# Shaping a Helical Minibinder Against an N-Acetyltransferase Domain

Our target was an N-acetyltransferase domain-containing protein from Bacilli. The site spanned several strands, a short stretch of helix and the neighbouring loops, offering aromatic side chains, charged groups and exposed backbone.

Target sequence: MLNFLYEGCIVGTIEYGPASDLINSCTHGKYKNLYEIGTVFVRPDYQGQGIGNLLLNAMIQELQCKGIKEFCMDSGYSNAQKIWRKRFGEPEYFLENYWAEGQHHLIWKIKI

Starting binder sequence: SITFDNLSRSVAAARAKRRSSRAKKSYLARKIRRLQRILRQWLPQIPKDDPQELEFVQQIEDQIAEYRRKYDALQ

Modelled complex:
Amino acid sequence: MLNFLYEGCIVGTIEYGPASDLINSCTHGKYKNLYEIGTVFVRPDYQGQGIGNLLLNAMIQELQCKGIKEFCMDSGYSNAQKIWRKRFGEPEYFLENYWAEGQHHLIWKIKI
Amino acid sequence: SITFDNLSRSVAAARAKRRSSRAKKSYLARKIRRLQRILRQWLPQIPKDDPQELEFVQQIEDQIAEYRRKYDALQ
């Protein structure tokens, strides 16, 4: 996975891998051959400086270098859902109340 | 009363619920392990007396606890 270092310390991280069992279950296997990009984590004291976007852009470039033309991403967390909607548009899957009343799960497929 | 059709539908529904619960548990377990890894890697690098450090640690621990609650509520 990719880590962002500042003065030798890890301040942010991003990972990718095969689409999760949750994604495959929710998409009825339609995403089974996709990679998924995991949620970006950036230390709170380094947030708001574009590190998350740098990590995501670097990961997308790595996938493109591997010849990957699309990936998936999901979130059950409303703040992340707002960020991903703004960047990638509407999700292909909206799983209403998946976790609890008002706690949805969103899944995107993204061409790169 | 239970018929073959009702029993078959009941078994299929139970299997689907277990598959969904396992997928949710796997997802939650991955999130917990990632947060624990973050704490293990980052905590030694954070100044001990910084109020922001205490808030950061507490935020991660609260998120782990929330994921654990969701995990424990699943079948």

The binder was 75 residues long and faced the site with two helices. Every structure and every change in binding that follows was computed; none was measured. Each trial was compared with the baseline, the best design up to that point.

## Trial 1

We began with A23G and L35N, both in the binder's first helix. A23 rested against the target's L22, and L35 against its F41.

The modelled interaction got weaker, and the starting design remained the baseline. No reliable bound arrangement emerged. Plausibly, both substitutions removed nonpolar surface, and glycine also loosened the helix.

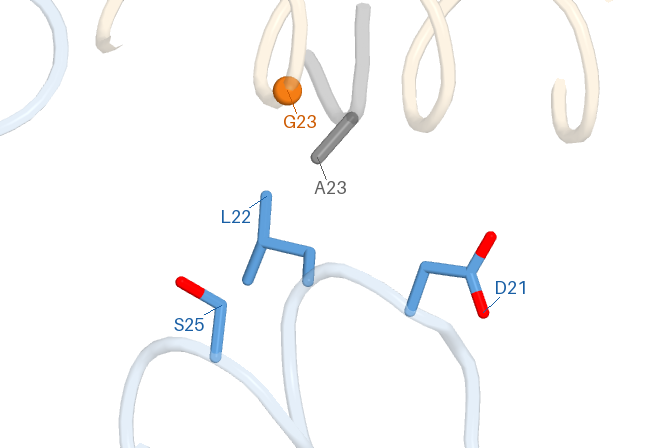
A23G beside target D21, L22 and S25, with the old side chain gray, the new one orange and target residues blue. Throughout, dashed lines are the polar contacts of just the one model drawn; a bond that most other predictions lack is treated as absent in the text.

## Trial 2

Next came R34K, W42I and Q45T, all in the first helix. R34 formed a salt bridge with the target's E15 and touched T13 and T39. W42 covered target I10, V11, G12, F41 and R43, while Q45 met C9 and hydrogen-bonded to the I10 backbone.

Predicted affinity held about level, so the baseline stood. Lysine kept the salt bridge, but isoleucine reached only I10 and threonine merely grazed the target. Binder E53 found target R43, though the contacts do not really explain why so much loss was tolerated.

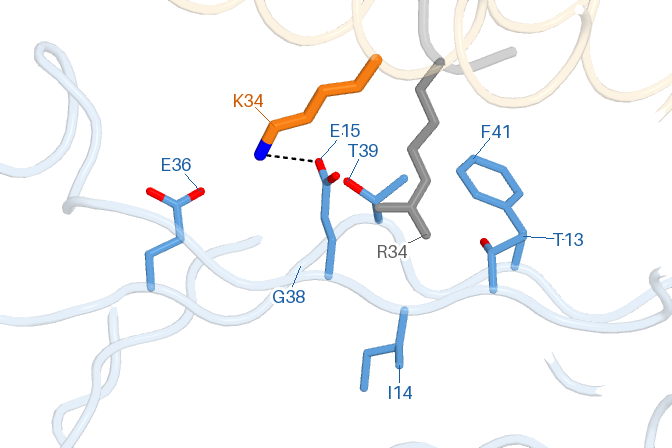
R34K with target T13, E15, T39 and their neighbours.

## Trial 3

Q52M, Q63R and E66F altered the second helix, and L74T the tail. Q52 only brushed the target's D45; the others had no lasting contact.

This design was more likely to bind, by the model, and became the baseline. M52 lay against target P44 and D45, and both R63 and F66 against Y77. T74 stayed clear. Elsewhere, binder E55 reached P44, Q59 hydrogen-bonded to Q47, and K70 met W99. Long or aromatic side chains suit proline and tyrosine rings, so broader packing by the second helix probably helped, though no single substitution can take the credit.

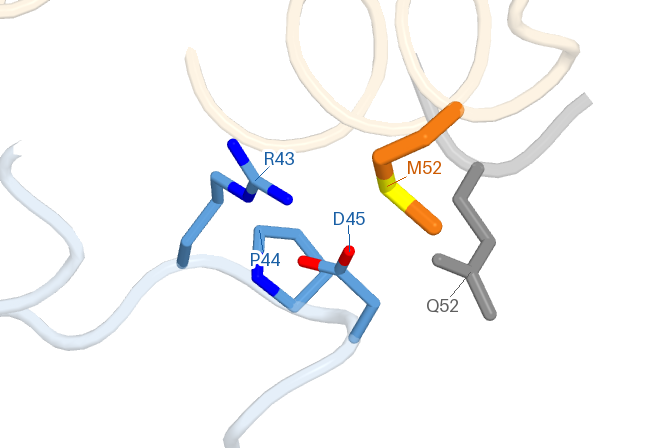
Q52M near target R43, P44 and D45, with the old binder overlaid on the new pose.

## Trial 4

Here R34K and W42I were made as a pair. R34 was paired with the target's E15, and W42 spread over I10 through T13, F41 and R43.

Predicted affinity fell, and neither was kept. K34 preserved the salt bridge, whereas I42 again touched only I10. Binder M52 also lost target P44, and F56 lost F41. Giving up the broad tryptophan ring seems the likelier cost, although trial 2 had tolerated it in another background.

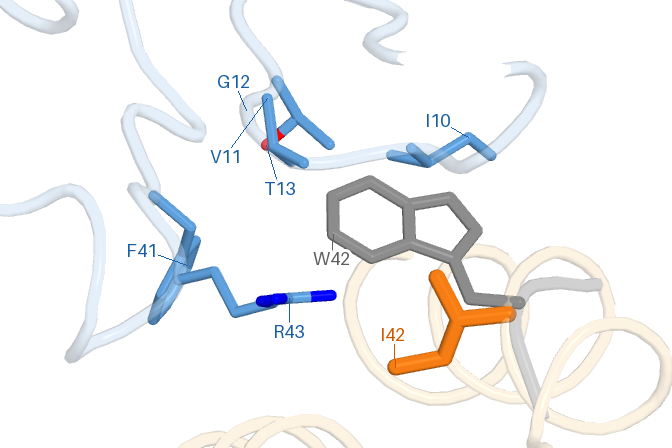
W42I against target I10 through T13, F41 and R43.

## Trial 5

I38L and Q45R changed the later part of the first helix. I38 sat on the target's F41, and Q45 touched C9 while bonding to the I10 backbone.

The modelled interaction got much weaker, and we kept the baseline. The binder could not be placed with confidence, so any reason is a guess: leucine branches differently from isoleucine, and arginine may not reproduce glutamine's hydrogen bond.

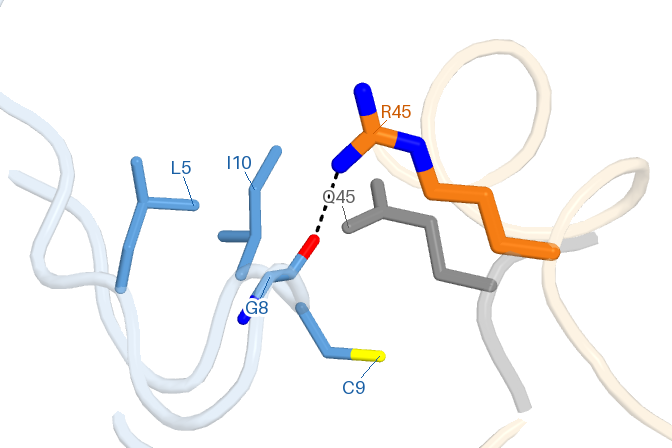
Q45R near target L5, G8, C9 and I10.

## Trial 6

We then tried A23I and L54I. A23 touched the target's L22, while L54, in the second helix, made no steady contact.

Predicted affinity rose, and both entered the baseline. I23 packed against target D21 as well as L22, and I54 remained off the interface. A larger nonpolar side chain probably covered this target helix better, consistent with the glycine in trial 1, but an indirect contribution from L54I cannot be excluded.

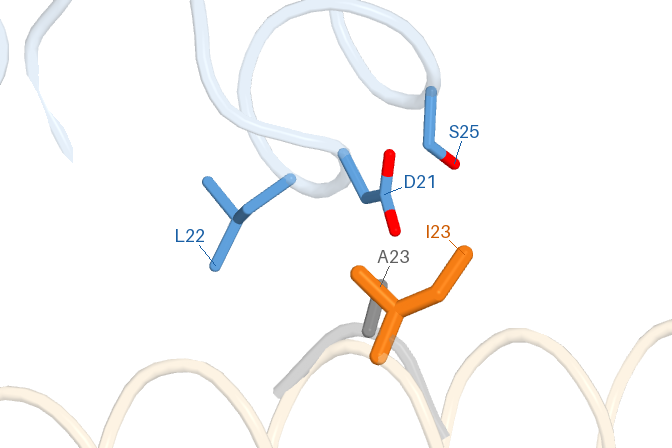
A23I beside target D21, L22 and S25.

## Trial 7

R30N and R34L replaced two arginines in the first helix. R30 made a salt bridge with the target's E36; R34 made one with E15 and hydrogen-bonded to the T39 backbone.

The modelled interaction was essentially unchanged, and the baseline stayed. N30 had no lasting partner, and L34 packed on T39. The salt bridges may have been worth little, as is common when water competes for them, or the leucine's packing may have compensated.

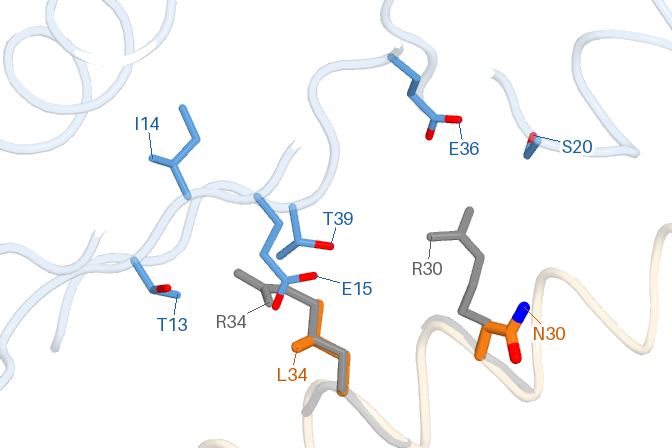
R34L and R30N with target T13, E15, S20, E36 and T39.

## Trial 8

This trial combined L28M, I38F, W42K and Q59Y. On the target, L28 touched W99, I38 touched F41, and W42 covered I10 through T13, F41 and R43. Q59 met P44 and hydrogen-bonded to Q47.

By the model, the result was far less likely to bind, and it was dropped. F38 extended to I10 and T13, but M28 scarcely reached W99, K42 retained only I10, and Y59 lost the Q47 bond. Binder Q45 also let go of C9 and I10. These losses presumably outweighed the phenylalanine's added reach.

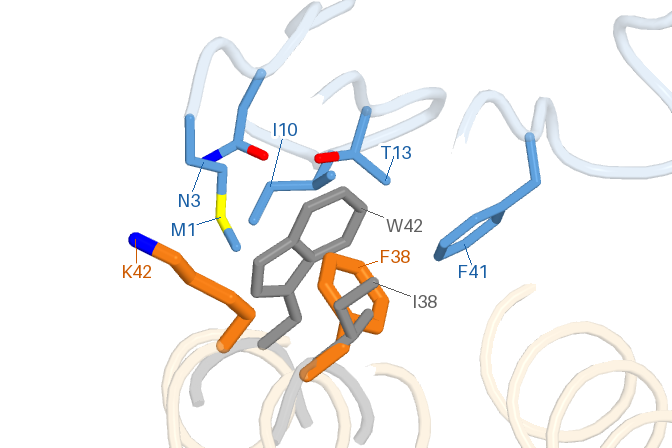
W42K and I38F near target I10, T13 and F41, with the old binder overlaid on the new pose.

## Trial 9

R34K was now joined by Q59E and K70L in the second helix. R34 engaged the target's E15 and T39, Q59 its P44 and Q47, and K70 lay on W99 while hydrogen-bonding to Q103.

The modelled interaction got stronger, and all three were carried forward. K34 kept the E15 salt bridge and packed on T39. E59 held its earlier partners and added F41, L70 stayed on W99 without the Q103 bond, and binder Y27 gained target D74. Glutamate is a good hydrogen-bond acceptor and leucine a natural partner for tryptophan, which may explain the gain, though their shares are unknown.

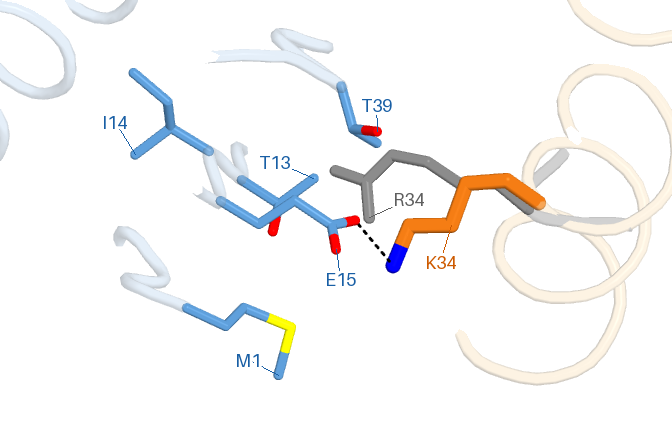
R34K with target T13, E15, T39 and nearby residues.

## Trial 10

I38L and Q45R were combined with V57A. I38 rested on the target's F41, Q45 held C9 and the I10 backbone, and V57 had no steady target contact.

Predicted affinity fell sharply, leaving the baseline in place. L38 touched T13 instead of F41, and R45 lay on I10 without the hydrogen bond. Binder F56 lost target P44, and E59 its bond to Q47, suggesting that the disturbance extended to the second helix.

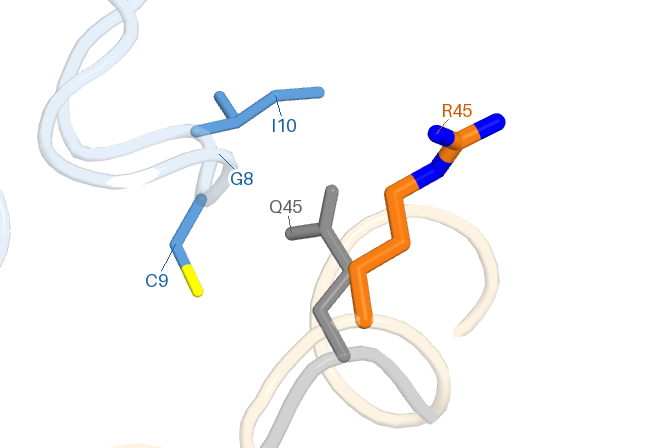
Q45R beside target G8, C9 and I10.

## Trial 11

Next we made L28M, E55A, E59K and L70K. L28 and L70 both touched the target's W99. E55 lay on P44, and E59 met F41, P44 and Q47.

The design was less likely to bind, by the model, and was set aside. M28 and K70 still reached W99, and K70 regained Q103. However, A55 lost contact and K59 kept only P44. Thinner coverage of this target loop, including the lost Q47 bond, was a likely cause.

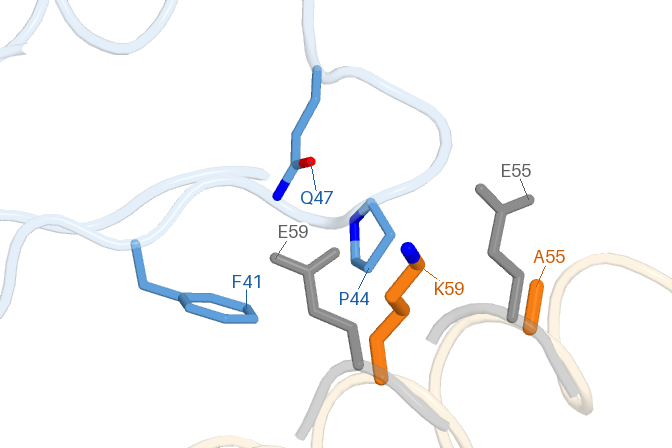
E59K and E55A facing target F41, P44 and Q47.

## Trial 12

Y27F, Q45R, M52F and F66L involved both helices. Y27 nestled among the target's L22, D74, W99 and H105. Q45 held C9 and I10, M52 touched D45, and F66 covered G76 and Y77.

The modelled interaction weakened greatly, and none was retained. F52 still met D45, but F27, lacking the hydroxyl, lost D74; R45 had no stable partner; and L66 lost G76. Binder D50 also came close to target D45, so repulsion may have compounded these losses.

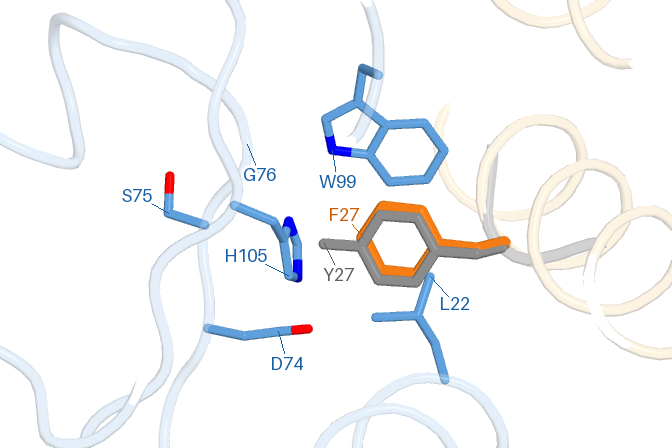
Y27F among target L22, D74, W99 and H105.

## Trial 13

R9P, W42I and Q45R all lay in the first helix. R9 was away from the interface, W42 covered the target's I10 through T13 and F41, and Q45 held C9 and the I10 backbone.

Predicted affinity went down, so the baseline was unchanged. I42 reached only I10, R45 just skimmed the surface, and binder I38 moved from target F41 to T13. The hold on this strand probably loosened, and the proline, though touching no target residue, may have disrupted the helix.

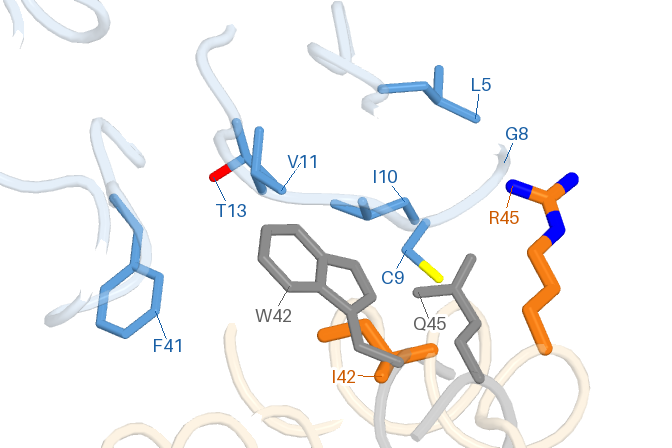
W42I and Q45R near target C9, I10, V11, T13 and F41.

## Trial 14

Here the substitutions were Y27R, Q45M, E59H and R63M. On the target, Y27 contacted L22, D74, W99 and H105; Q45, C9 and I10; E59, F41, P44 and Q47; and R63, F41 and Y77.

The model made this design much less likely to bind, and it was discarded. It gave no trustworthy complex to inspect. Altering so many well-connected positions at once probably left too little support.

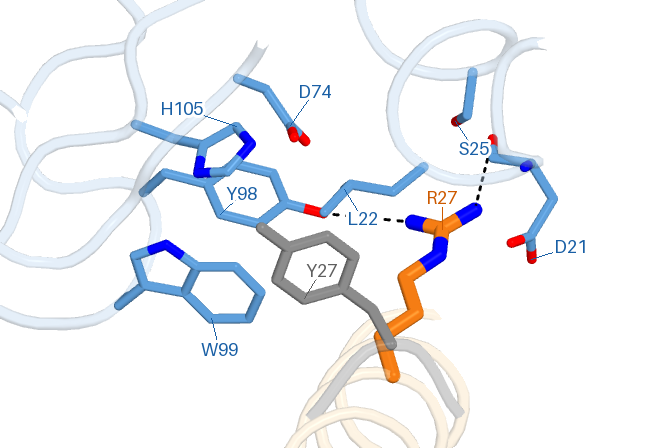
Y27R with target L22, D74, W99, H105 and their neighbours.

## Trial 15

K17R accompanied Q45R in the first helix. K17 made no steady contact, while Q45 touched the target's C9 and bonded to the I10 backbone.

The modelled interaction got weaker, and the baseline held. R17 remained out of contact, and R45 only brushed C9. With such a conservative companion, Q45R is the likelier cause: arginine appears to fit this strand edge poorly, although the shorter threonine was tolerated in trial 2.

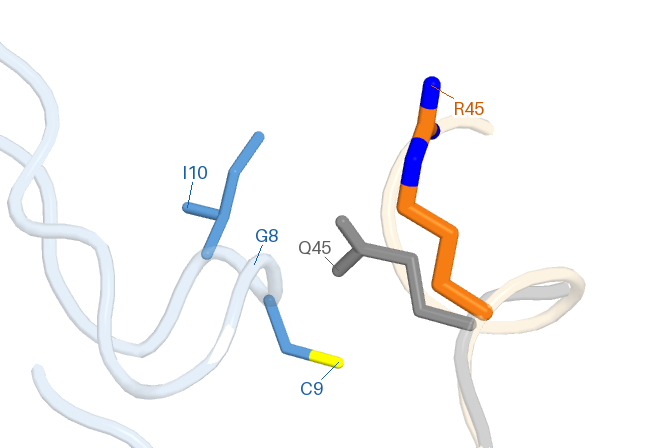
Q45R next to target G8, C9 and I10.

## Trial 16

We turned to L28G, I60Y and R63N. L28 packed against the target's W99, I60 against F41, and R63 against both F41 and Y77.

Predicted affinity dropped steeply, and nothing was carried forward. No dependable pose was found. Glycine and asparagine may have stripped packing from the target's aromatic rings, while tyrosine may have crowded F41.

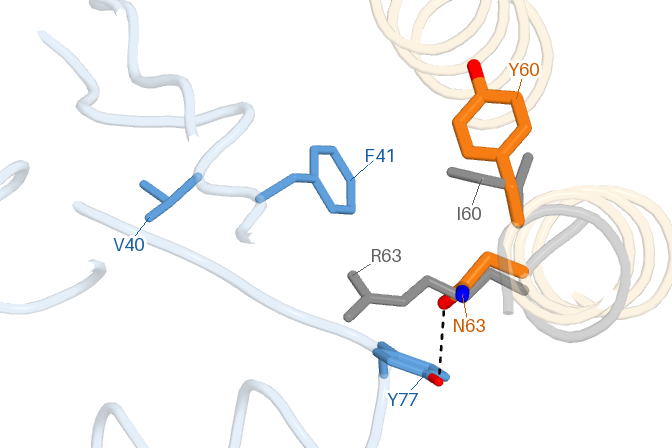
R63N and I60Y near target V40, F41 and Y77.

## Trial 17

This set comprised L28E, E55N, F66H and L70K. L28 and L70 lay on the target's W99, E55 on P44, and F66 on G76 and Y77.

Binding became far less likely, by the model, and we stayed with the baseline. E28 still touched W99, but K70 left it to bond with the G76 backbone. H66 hardly reached Y77, and N55 lost contact. Polar and charged groups were probably poor replacements for nonpolar packing on these rings.

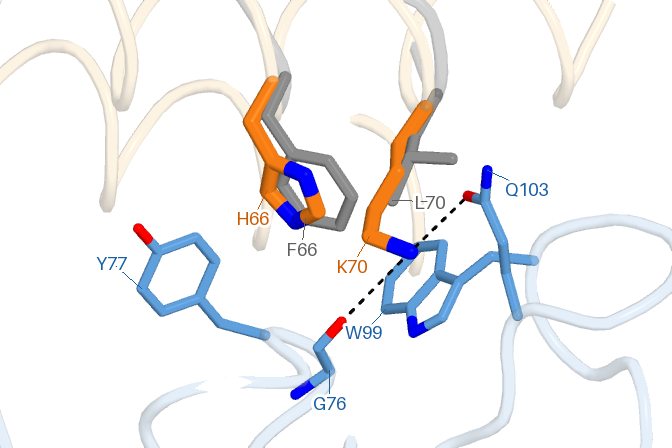
L70K and F66H with target G76, Y77, W99 and Q103.

## Trial 18

K24A, R30M and K34I changed the first helix, and F56Y the second. K24 lay along the target's Y98 and W99 and hydrogen-bonded to the Y98 backbone. R30 grazed S20, K34 engaged E15 and T39, and F56 touched F41, R43 and P44.

The modelled interaction got far weaker, and the baseline was kept. A24 retained only W99, I34 only T39, and Y56 only P44; M30 made no lasting contact. Because trial 7 tolerated uncharged residues at binder positions 30 and 34, the losses at 24 and 56 are the stronger suspects.

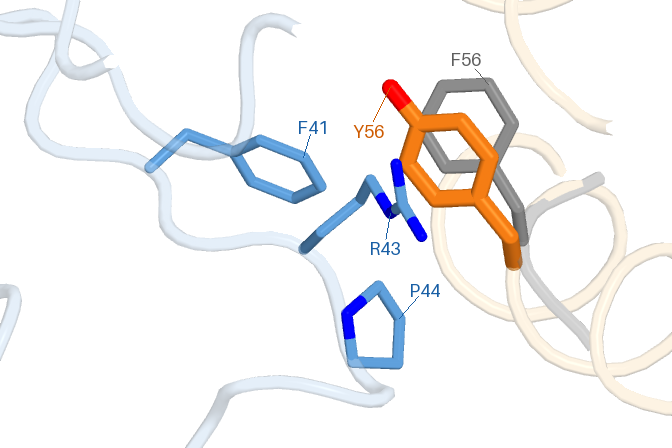
F56Y against target F41, R43 and P44.

## What this target wants

The best design was the baseline from trial 9, carrying A23I, R34K, Q52M, L54I, Q59E, Q63R, E66F, K70L and L74T. Its predicted affinity was far above that of the start, and its interface was modelled with confidence.

Final binder sequence: SITFDNLSRSVAAARAKRRSSRIKKSYLARKIRKLQRILRQWLPQIPKDDPMEIEFVQEIEDRIAFYRRLYDATQ

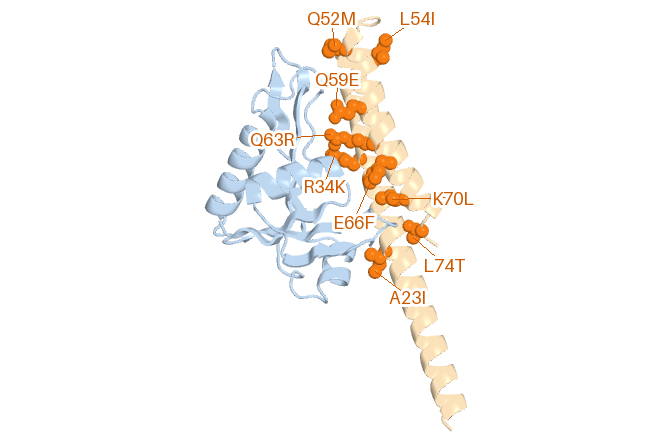
The final complex, with the target pale blue, the binder pale orange and side chains that differ from the start as orange spheres.

The predictions favor broad packing on the target's aromatic residues from both helices. Around target W99, that means binder Y27, leucines at 28 and 70, and K24, which also bonds to the Y98 backbone. Target F41 is best surrounded by binder I38, F56, I60 and the large ring of W42, and target Y77 by the long R63 and aromatic F66.

Toward the edges, they favor a bulky nonpolar residue at binder position 23 for target L22, and M52 and E55 along target D45 and P44. They also favor hydrogen bonds from binder Q45 to the I10 backbone and from E59 to target Q47. Salt bridges from binder positions 30 and 34 look negotiable.

Since substitutions always came in groups, these preferences are inferences. The modelled outcomes argue against arginine at binder position 45, leucine at 38, shrinking W42, glycine at helical contact positions, and polar replacements for the nonpolar residues covering the target's rings.